Design review of a nanobody against cytidine deaminase

Target, cytidine deaminase: MNGFELTEQKINQLVELALRARERAYVPYSHFRVGACLMSTNGTLYCGCNIENASYTPTNCAERTAVFKAVYEGERQFSAIAVASDSENFTAPCGVCRQVLAEFCDAEMPVICINRAGEYKILALGELLPLAFSKKDME

Starting nanobody: EVQLVESGGGLVQPGRSLTLSCAASGFTASLSYEGWYRQAPGKQRELVAAILLRVTIYADSVKGRFTISRDNAKNSIYLQMNSLRPEDTALYYCAARVRGEFDYYWGQGTQVTVSS

Here is the predicted structure of the unmutated complex.
Amino acid sequence: MNGFELTEQKINQLVELALRARERAYVPYSHFRVGACLMSTNGTLYCGCNIENASYTPTNCAERTAVFKAVYEGERQFSAIAVASDSENFTAPCGVCRQVLAEFCDAEMPVICINRAGEYKILALGELLPLAFSKKDME
Amino acid sequence: EVQLVESGGGLVQPGRSLTLSCAASGFTASLSYEGWYRQAPGKQRELVAAILLRVTIYADSVKGRFTISRDNAKNSIYLQMNSLRPEDTALYYCAARVRGEFDYYWGQGTQVTVSS
Repeated sequence: MNGFELTEQKINQLVELALRARERAYVPYSHFRVGACLMSTNGTLYCGCNIENASYTPTNCAERTAVFKAVYEGERQFSAIAVASDSENFTAPCGVCRQVLAEFCDAEMPVICINRAGEYKILALGELLPLAFSKKDME
Repeated sequence: EVQLVESGGGLVQPGRSLTLSCAASGFTASLSYEGWYRQAPGKQRELVAAILLRVTIYADSVKGRFTISRDNAKNSIYLQMNSLRPEDTALYYCAARVRGEFDYYWGQGTQVTVSS
């Protein structure tokens, strides 16, 4: 990420697309929608929503849907991701999705966490990973 | 408790420059996010510039004119504002997030007024 700059216009675009992606969620079991929009380093956007399965609820998060689509299309490097849900609180990726993102994304990659009102906070991916590995830091 | 103290605001003519400073104290863990926001009368607070670890973020309206920088030794960030315009007139706030926390801490703000 050396020399990377992220503009407010790009942030707002990612936020809008993550919110729209949330509306596409397949969530018959939890009824809790999540949407995500992932930006590659070349500027291409890949959206995803959570897709539930009766056997493993929830089985595929929005972030993974976006990453898997992007990887299928040949992308290996990413510059930002936005995540939105039905939560009133700012939405962060779950622990499994953080690990999937860490496979392809630098610890410094911005993660734009969106609340139900469309407001956002921006964290670095690496901030989320230490929290996921330390239960006492999360309690 | 984390405290953020802004300084450097004032009245300046269009086309001139100004440097804002924000000193941070009262934290035990490192800061992961530091930034400048501004709010003009009747408008919502908006991001101006921020540092997320090594990633810089700029509002489109200030890119190329404003530069954010950090001095780790002084626990301070700066906003160099060049080529100031009347629309840059606003109350400028410093914001920061401590590593491991989610909420932002905010300063009280410093007024920047750009007029002839």

The site combined the target's N-terminal stretch, around F4 to Q9, with a patch formed by E108, P110 and K121 to E127. In the starting model, the binder's CDR2 ran along the N-terminal strand and reached target P110 and A124, while CDR3 lay against target K121, L123 and E127. Residues are numbered sequentially along each chain, not by an antibody scheme.

All structures and outcomes here were computed, and none was measured. Each variant was made from the best design at that point, called the reference, and compared with it.

With Y to I at position 58, the binder ended up with better predicted binding. This CDR2 residue kept its backbone hydrogen bonds to target L6 and E8 and its contact with E5. Isoleucine also reached target T7, and binder D60 settled against target E8. A beta-branched side chain may have suited the paired strands better than tyrosine did. This variant became the reference.

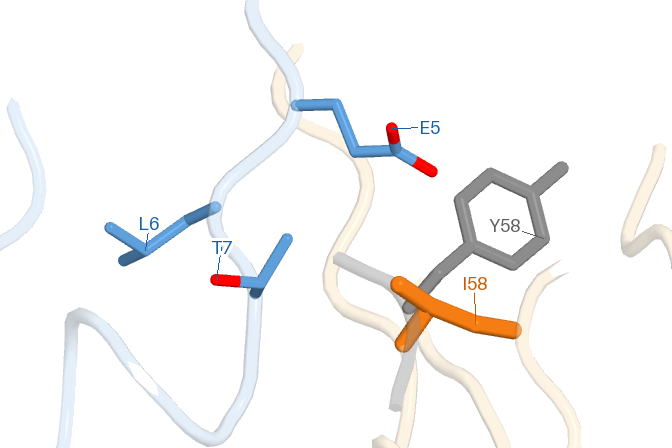
Y to I at position 58, with the old side chain gray, the new one orange, and target E5, L6 and T7 blue. Dashes in these pictures mark polar contacts in a single prediction; the description keeps to bonds found in a majority of the models.

Two mutations were made together, R to M at position 54 and E to M at position 101, and the predicted outcome was a decline. Binder R54 had formed a salt bridge with target E108, whereas methionine only grazed target M1, G3 and F4. Position 101 in CDR3 had no stable contact in either form. The lost charge pair was the likelier cause, although the mutations were not separated, and both were dropped.

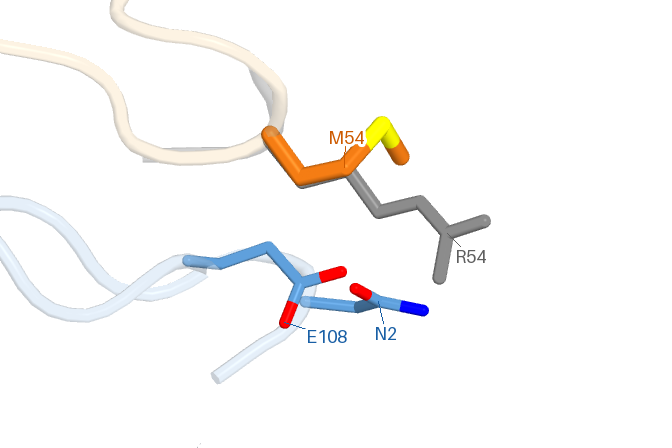
R to M at position 54, shown with target N2 and E108.

The variant with T to F at position 56 was predicted to bind about as well as the reference and was not kept. Both residues made backbone hydrogen bonds with target F4 and L6. This part of CDR2 worked through its main chain, which probably explained why a much larger side chain made little difference.

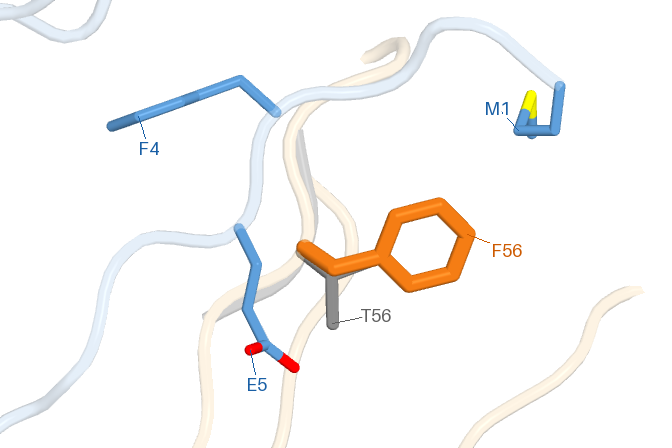
T to F at position 56, beside target M1, F4 and E5.

According to the prediction, S to I at position 32 left binding much as it was. The CDR1 serine had hydrogen-bonded to target E127. Isoleucine stayed against that glutamate without the bond, and binder L53 lost touch with target A124. Neither interaction appeared decisive, and serine was retained.

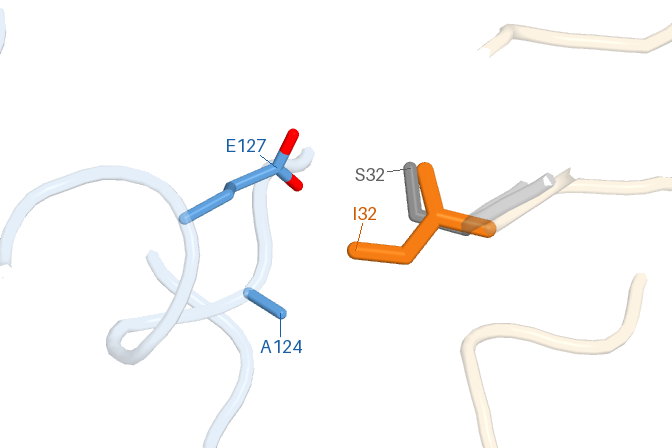
S to I at position 32, with target A124 and E127.

For Y to K at position 104, the modelled binder was likely looser than the reference. The CDR3 tyrosine had only brushed target K121 and I122. Lysine made no lasting contact, and binder F102 came away from target L123. A positive charge close to target K121 may have pushed this end of the loop outward. The mutation was set aside.

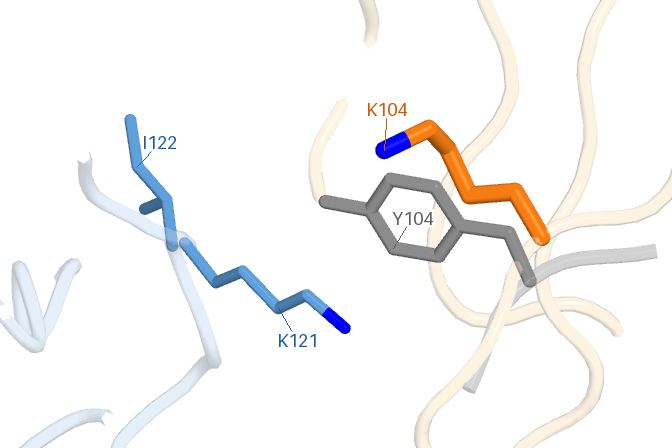
Y to K at position 104, near target K121 and I122.

Next came G to Y at position 100, for which the predicted call was no real effect. Glycine had scarcely met target E127, while tyrosine made a backbone hydrogen bond to it and rested against both E127 and P130. The added contacts did not explain the flat result, and glycine stayed.

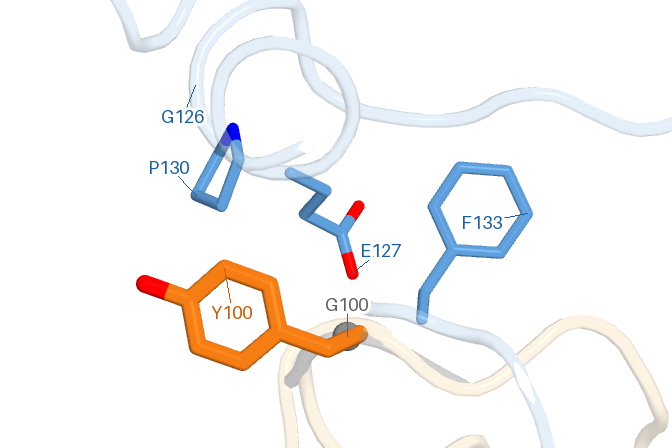
G to Y at position 100, with target G126, E127, P130 and F133.

As for L to F at position 52 with I to N at position 58, predicted binding ended up far worse. In the reference, binder L52 had nestled among target P110, L123 and A124, and binder I58 had lain against target E5 and T7. The variant could not be placed reliably on the target and was discarded. Crowding at 52, loss of nonpolar contact at 58, or both could have been responsible.

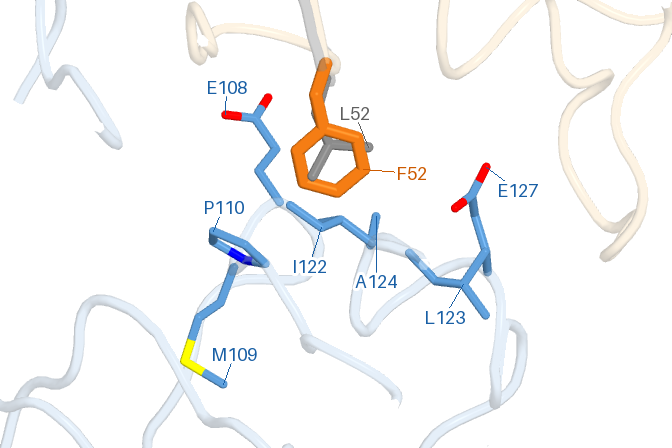
L to F at position 52, among target residues including P110, I122, L123 and A124.

A single mutation, I to F at position 57, brought a steep decline in predicted binding. In the reference, this CDR2 isoleucine had leaned on target I122. With phenylalanine, no dependable bound arrangement emerged, so there were no new contacts to inspect. The ring may have been too bulky for the space beside the paired strands, and isoleucine was retained.

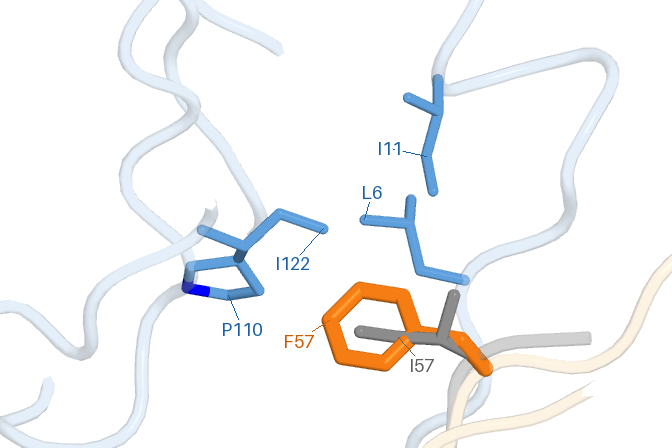
I to F at position 57, with target L6, I11, P110 and I122.

The variant with R to Y at position 99 was predicted to bind the target better. Despite its complementary charge, the CDR3 arginine had made only glancing contact with target E127. Tyrosine lay against E127 and hydrogen-bonded to the backbone of target G126, while binder G100 gained a backbone hydrogen bond to E127. The ring seemed to seat the loop on this helical part of the target more effectively than a flexible charged chain. This variant became the reference.

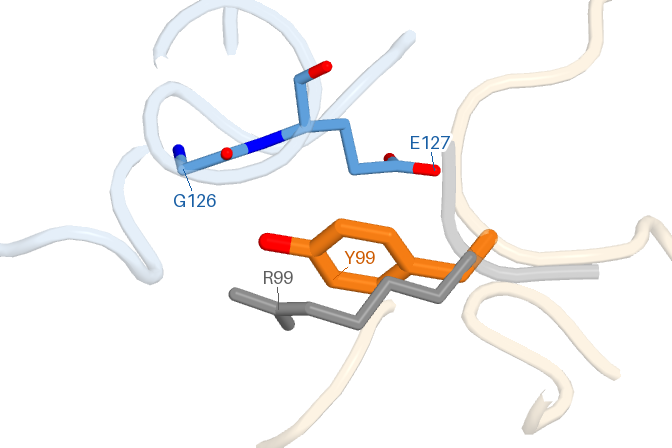
R to Y at position 99, beside target G126 and E127.

According to the prediction, L to I at position 52 with T to M at position 56 bound far worse than the reference. Leucine's contacts with target P110, L123 and A124 gave way to contact with I122 alone. Binder M56 preserved the backbone bonds to target F4 and L6, but binder I58 lost its bond to L6 and its contact with T7. Since position 56 had tolerated phenylalanine, the altered branching at 52 was the stronger suspect, though it was not tested alone. Neither mutation was kept.

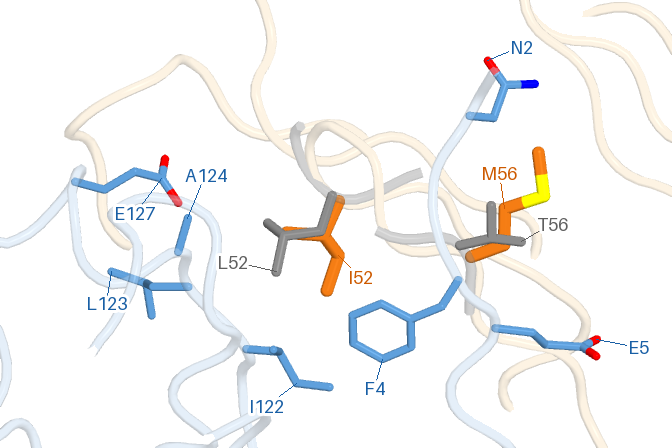
L to I at position 52 and T to M at position 56, with target residues including F4, E5, I122, L123 and A124.

With Y to K at position 99, the binder was expected to be looser than the reference. Lysine gave up the hydrogen bond to target G126 and only skimmed E127, and binder G100 lost its bond to that glutamate. The resemblance to arginine suggested that a positive charge could not replace the fit of tyrosine, which stayed in place.

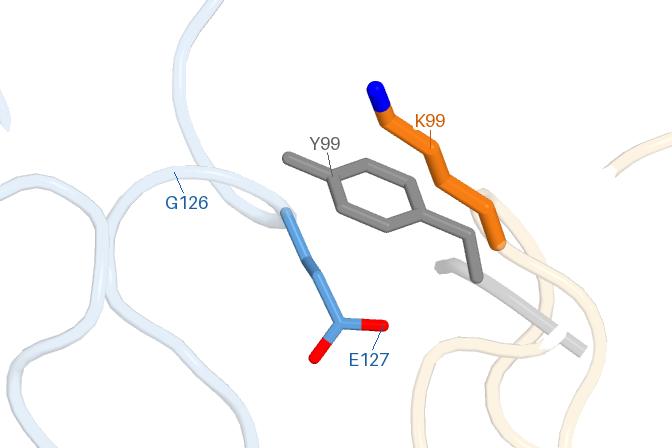
Y to K at position 99, shown with target G126 and E127.

For R to I at position 97, the predicted call was a large reduction in binding. This CDR3 arginine had hydrogen-bonded to the backbone of target I122, touched L123 and formed a salt bridge with E127. Isoleucine lay against target K121 and L123 but could make neither polar interaction. Those losses probably outweighed the added packing, which included binder F102 against target L128, and arginine was retained.

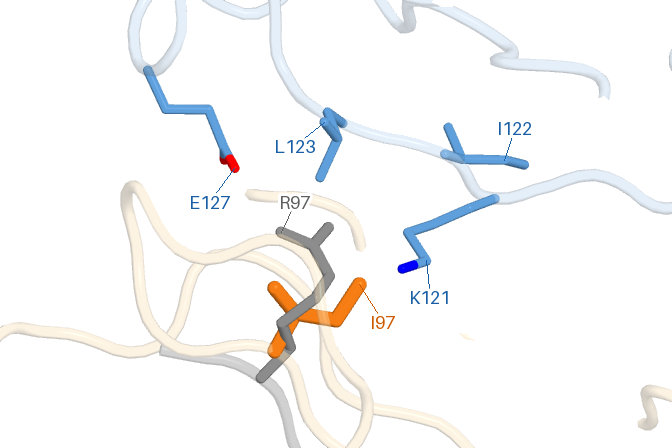
R to I at position 97, with target K121, I122, L123 and E127.

With F to I at position 102 and Y to D at position 104, the binder ended up with better predicted binding. Binder I102 kept the backbone bond to target K121 and the contacts with K121 and L123, but no longer reached F90. Binder D104 formed a salt bridge with target K121, where tyrosine had held no stable contact. Elsewhere, binder L52 gained target I122, and binder R97 lost its salt bridge to target E127. A benefit from the new charge pair would fit the earlier decline with lysine at 104, but neither mutation could be credited alone. Both entered the reference.

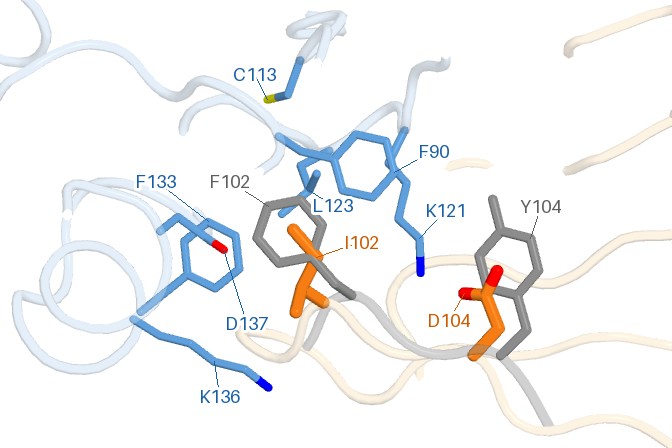
F to I at position 102 and Y to D at position 104, with target residues including F90, K121 and L123.

The mutations T to I at position 56 and Y to R at position 99 were then combined, and predicted binding declined. Isoleucine reproduced threonine's contacts with target F4, E5 and L6. Arginine lost tyrosine's hold on target G126 and E127, while binder G100 and D60 lost their bonds to target E127 and E8, respectively. The earlier results pointed toward position 99 as the cause, and the pair was dropped.

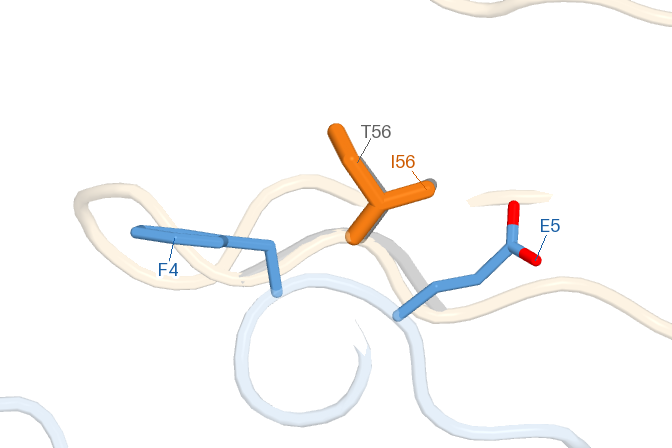
T to I at position 56, beside target F4 and E5.

The variant with A to S at position 29 and Y to K at position 99 was predicted to bind far worse. Position 29 in CDR1 had no persistent target contact before or after. This time lysine did form a salt bridge with target E127, but tyrosine's bonds to the target backbone disappeared, as did the contacts of binder S32 and G100 with E127. Charge pairing again seemed a poor substitute, although the contacts did not fully explain the size of the fall. The reference was unchanged.

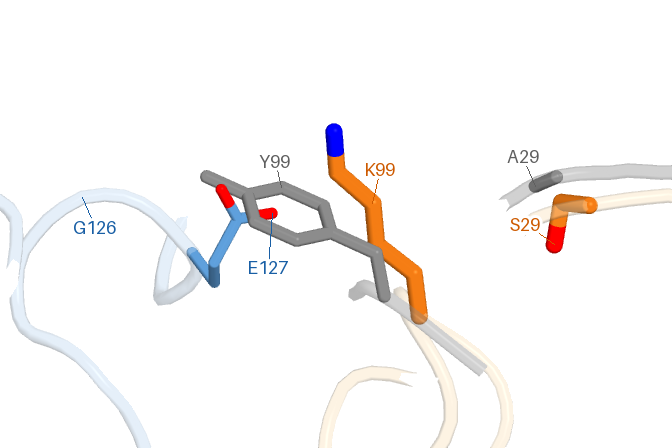
Y to K at position 99 and A to S at position 29, with target G126 and E127.

According to the prediction, G to P at position 100 with I to A at position 102 bound far worse than the reference. Proline touched target L131 but lost the backbone bond to E127, perhaps because it has no amide hydrogen and restricts the loop. Alanine lost isoleucine's packing against target K121 and L123, along with the backbone bond to K121. Either mutation could have done the damage, and neither was kept.

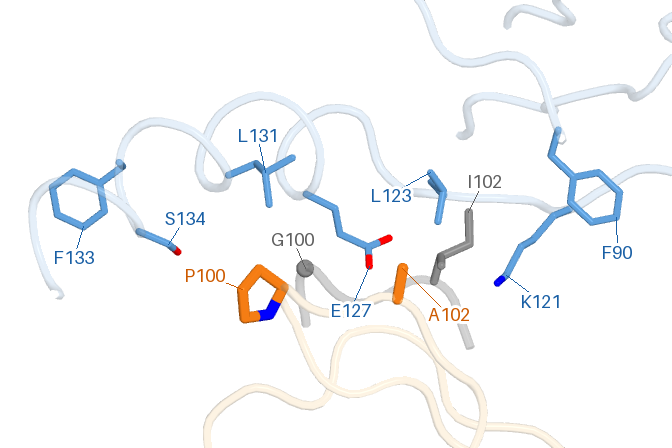
I to A at position 102 and G to P at position 100, with target residues including K121, L123, E127 and L131.

For L to Y at position 52, the modelled binder was likely far looser than the reference. Leucine had fitted against target P110, I122, L123 and A124, whereas the tyrosine variant had no trustworthy placement. This single mutation supported the inference that the nonpolar patch had little room for an aromatic ring. Leucine stayed.

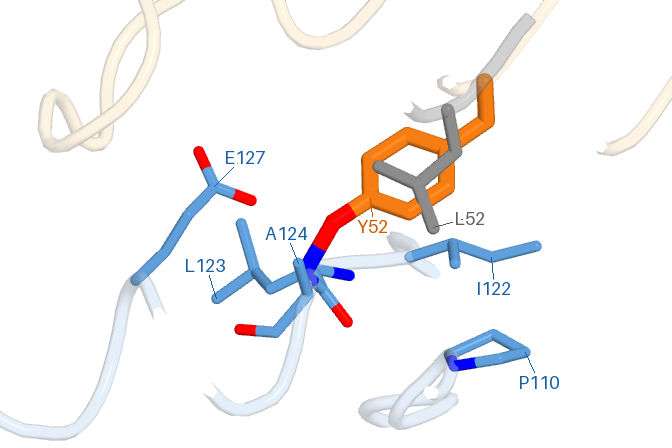
L to Y at position 52, among target P110, I122, L123, A124 and E127.

When E to Y at position 101 was examined, the predicted call was no appreciable change. Both residues made only marginal contact with target L123 and E127, suggesting that this CDR3 side chain contributed little to the interface. The mutation was not carried forward.

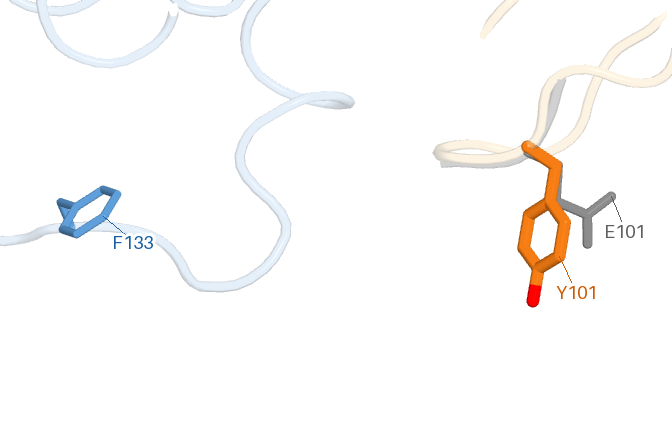
E to Y at position 101, shown with target F133.

The best design overall carried Y to I at position 58, R to Y at position 99, F to I at position 102 and Y to D at position 104. Its predicted binding was far better than that of the start, and its interface was modelled with moderate confidence.

Final nanobody: EVQLVESGGGLVQPGRSLTLSCAASGFTASLSYEGWYRQAPGKQRELVAAILLRVTIIADSVKGRFTISRDNAKNSIYLQMNSLRPEDTALYYCAARVYGEIDDYWGQGTQVTVSS

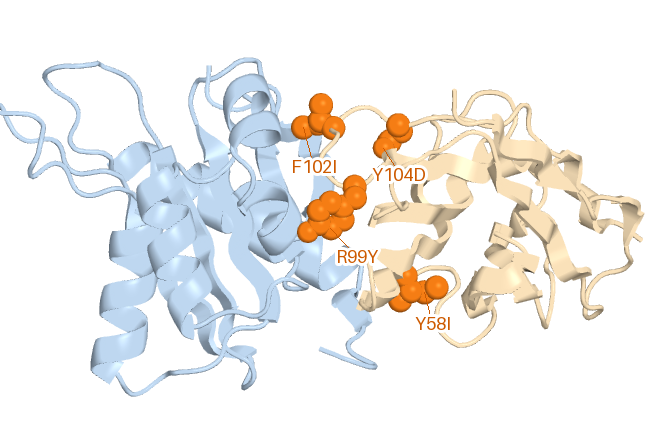
The whole final complex, with the target pale blue, the binder pale orange and the side chains that differ from the start as orange spheres.

The predictions favored a binder whose CDR2 paired with the target's N-terminal strand through the backbone at positions 56 and 58. Position 56 tolerated a larger side chain, while 58 did better with isoleucine than tyrosine. Beside that pairing, they favored leucine at 52 for the patch of target P110 and I122 to A124, isoleucine at 57, and probably arginine at 54 opposite target E108.

In CDR3, they favored arginine at 97 for its bond to the backbone of target I122, and tyrosine at 99 against target G126 and E127. The best combination also had a backbone free to hydrogen-bond at 100, a substantial nonpolar side chain at 102 against target K121 and L123, and aspartate at 104 opposite K121. The mutations tried at binder positions 32 and 101 offered no gain.

The predictions argued against aromatic rings at binder positions 52 and 57, isoleucine at 97, lysine or arginine at 99, and lysine at 104. Isoleucine at 52, methionine at 54, asparagine at 58, proline at 100 and alanine at 102 also looked unfavorable, although each was seen only alongside another mutation.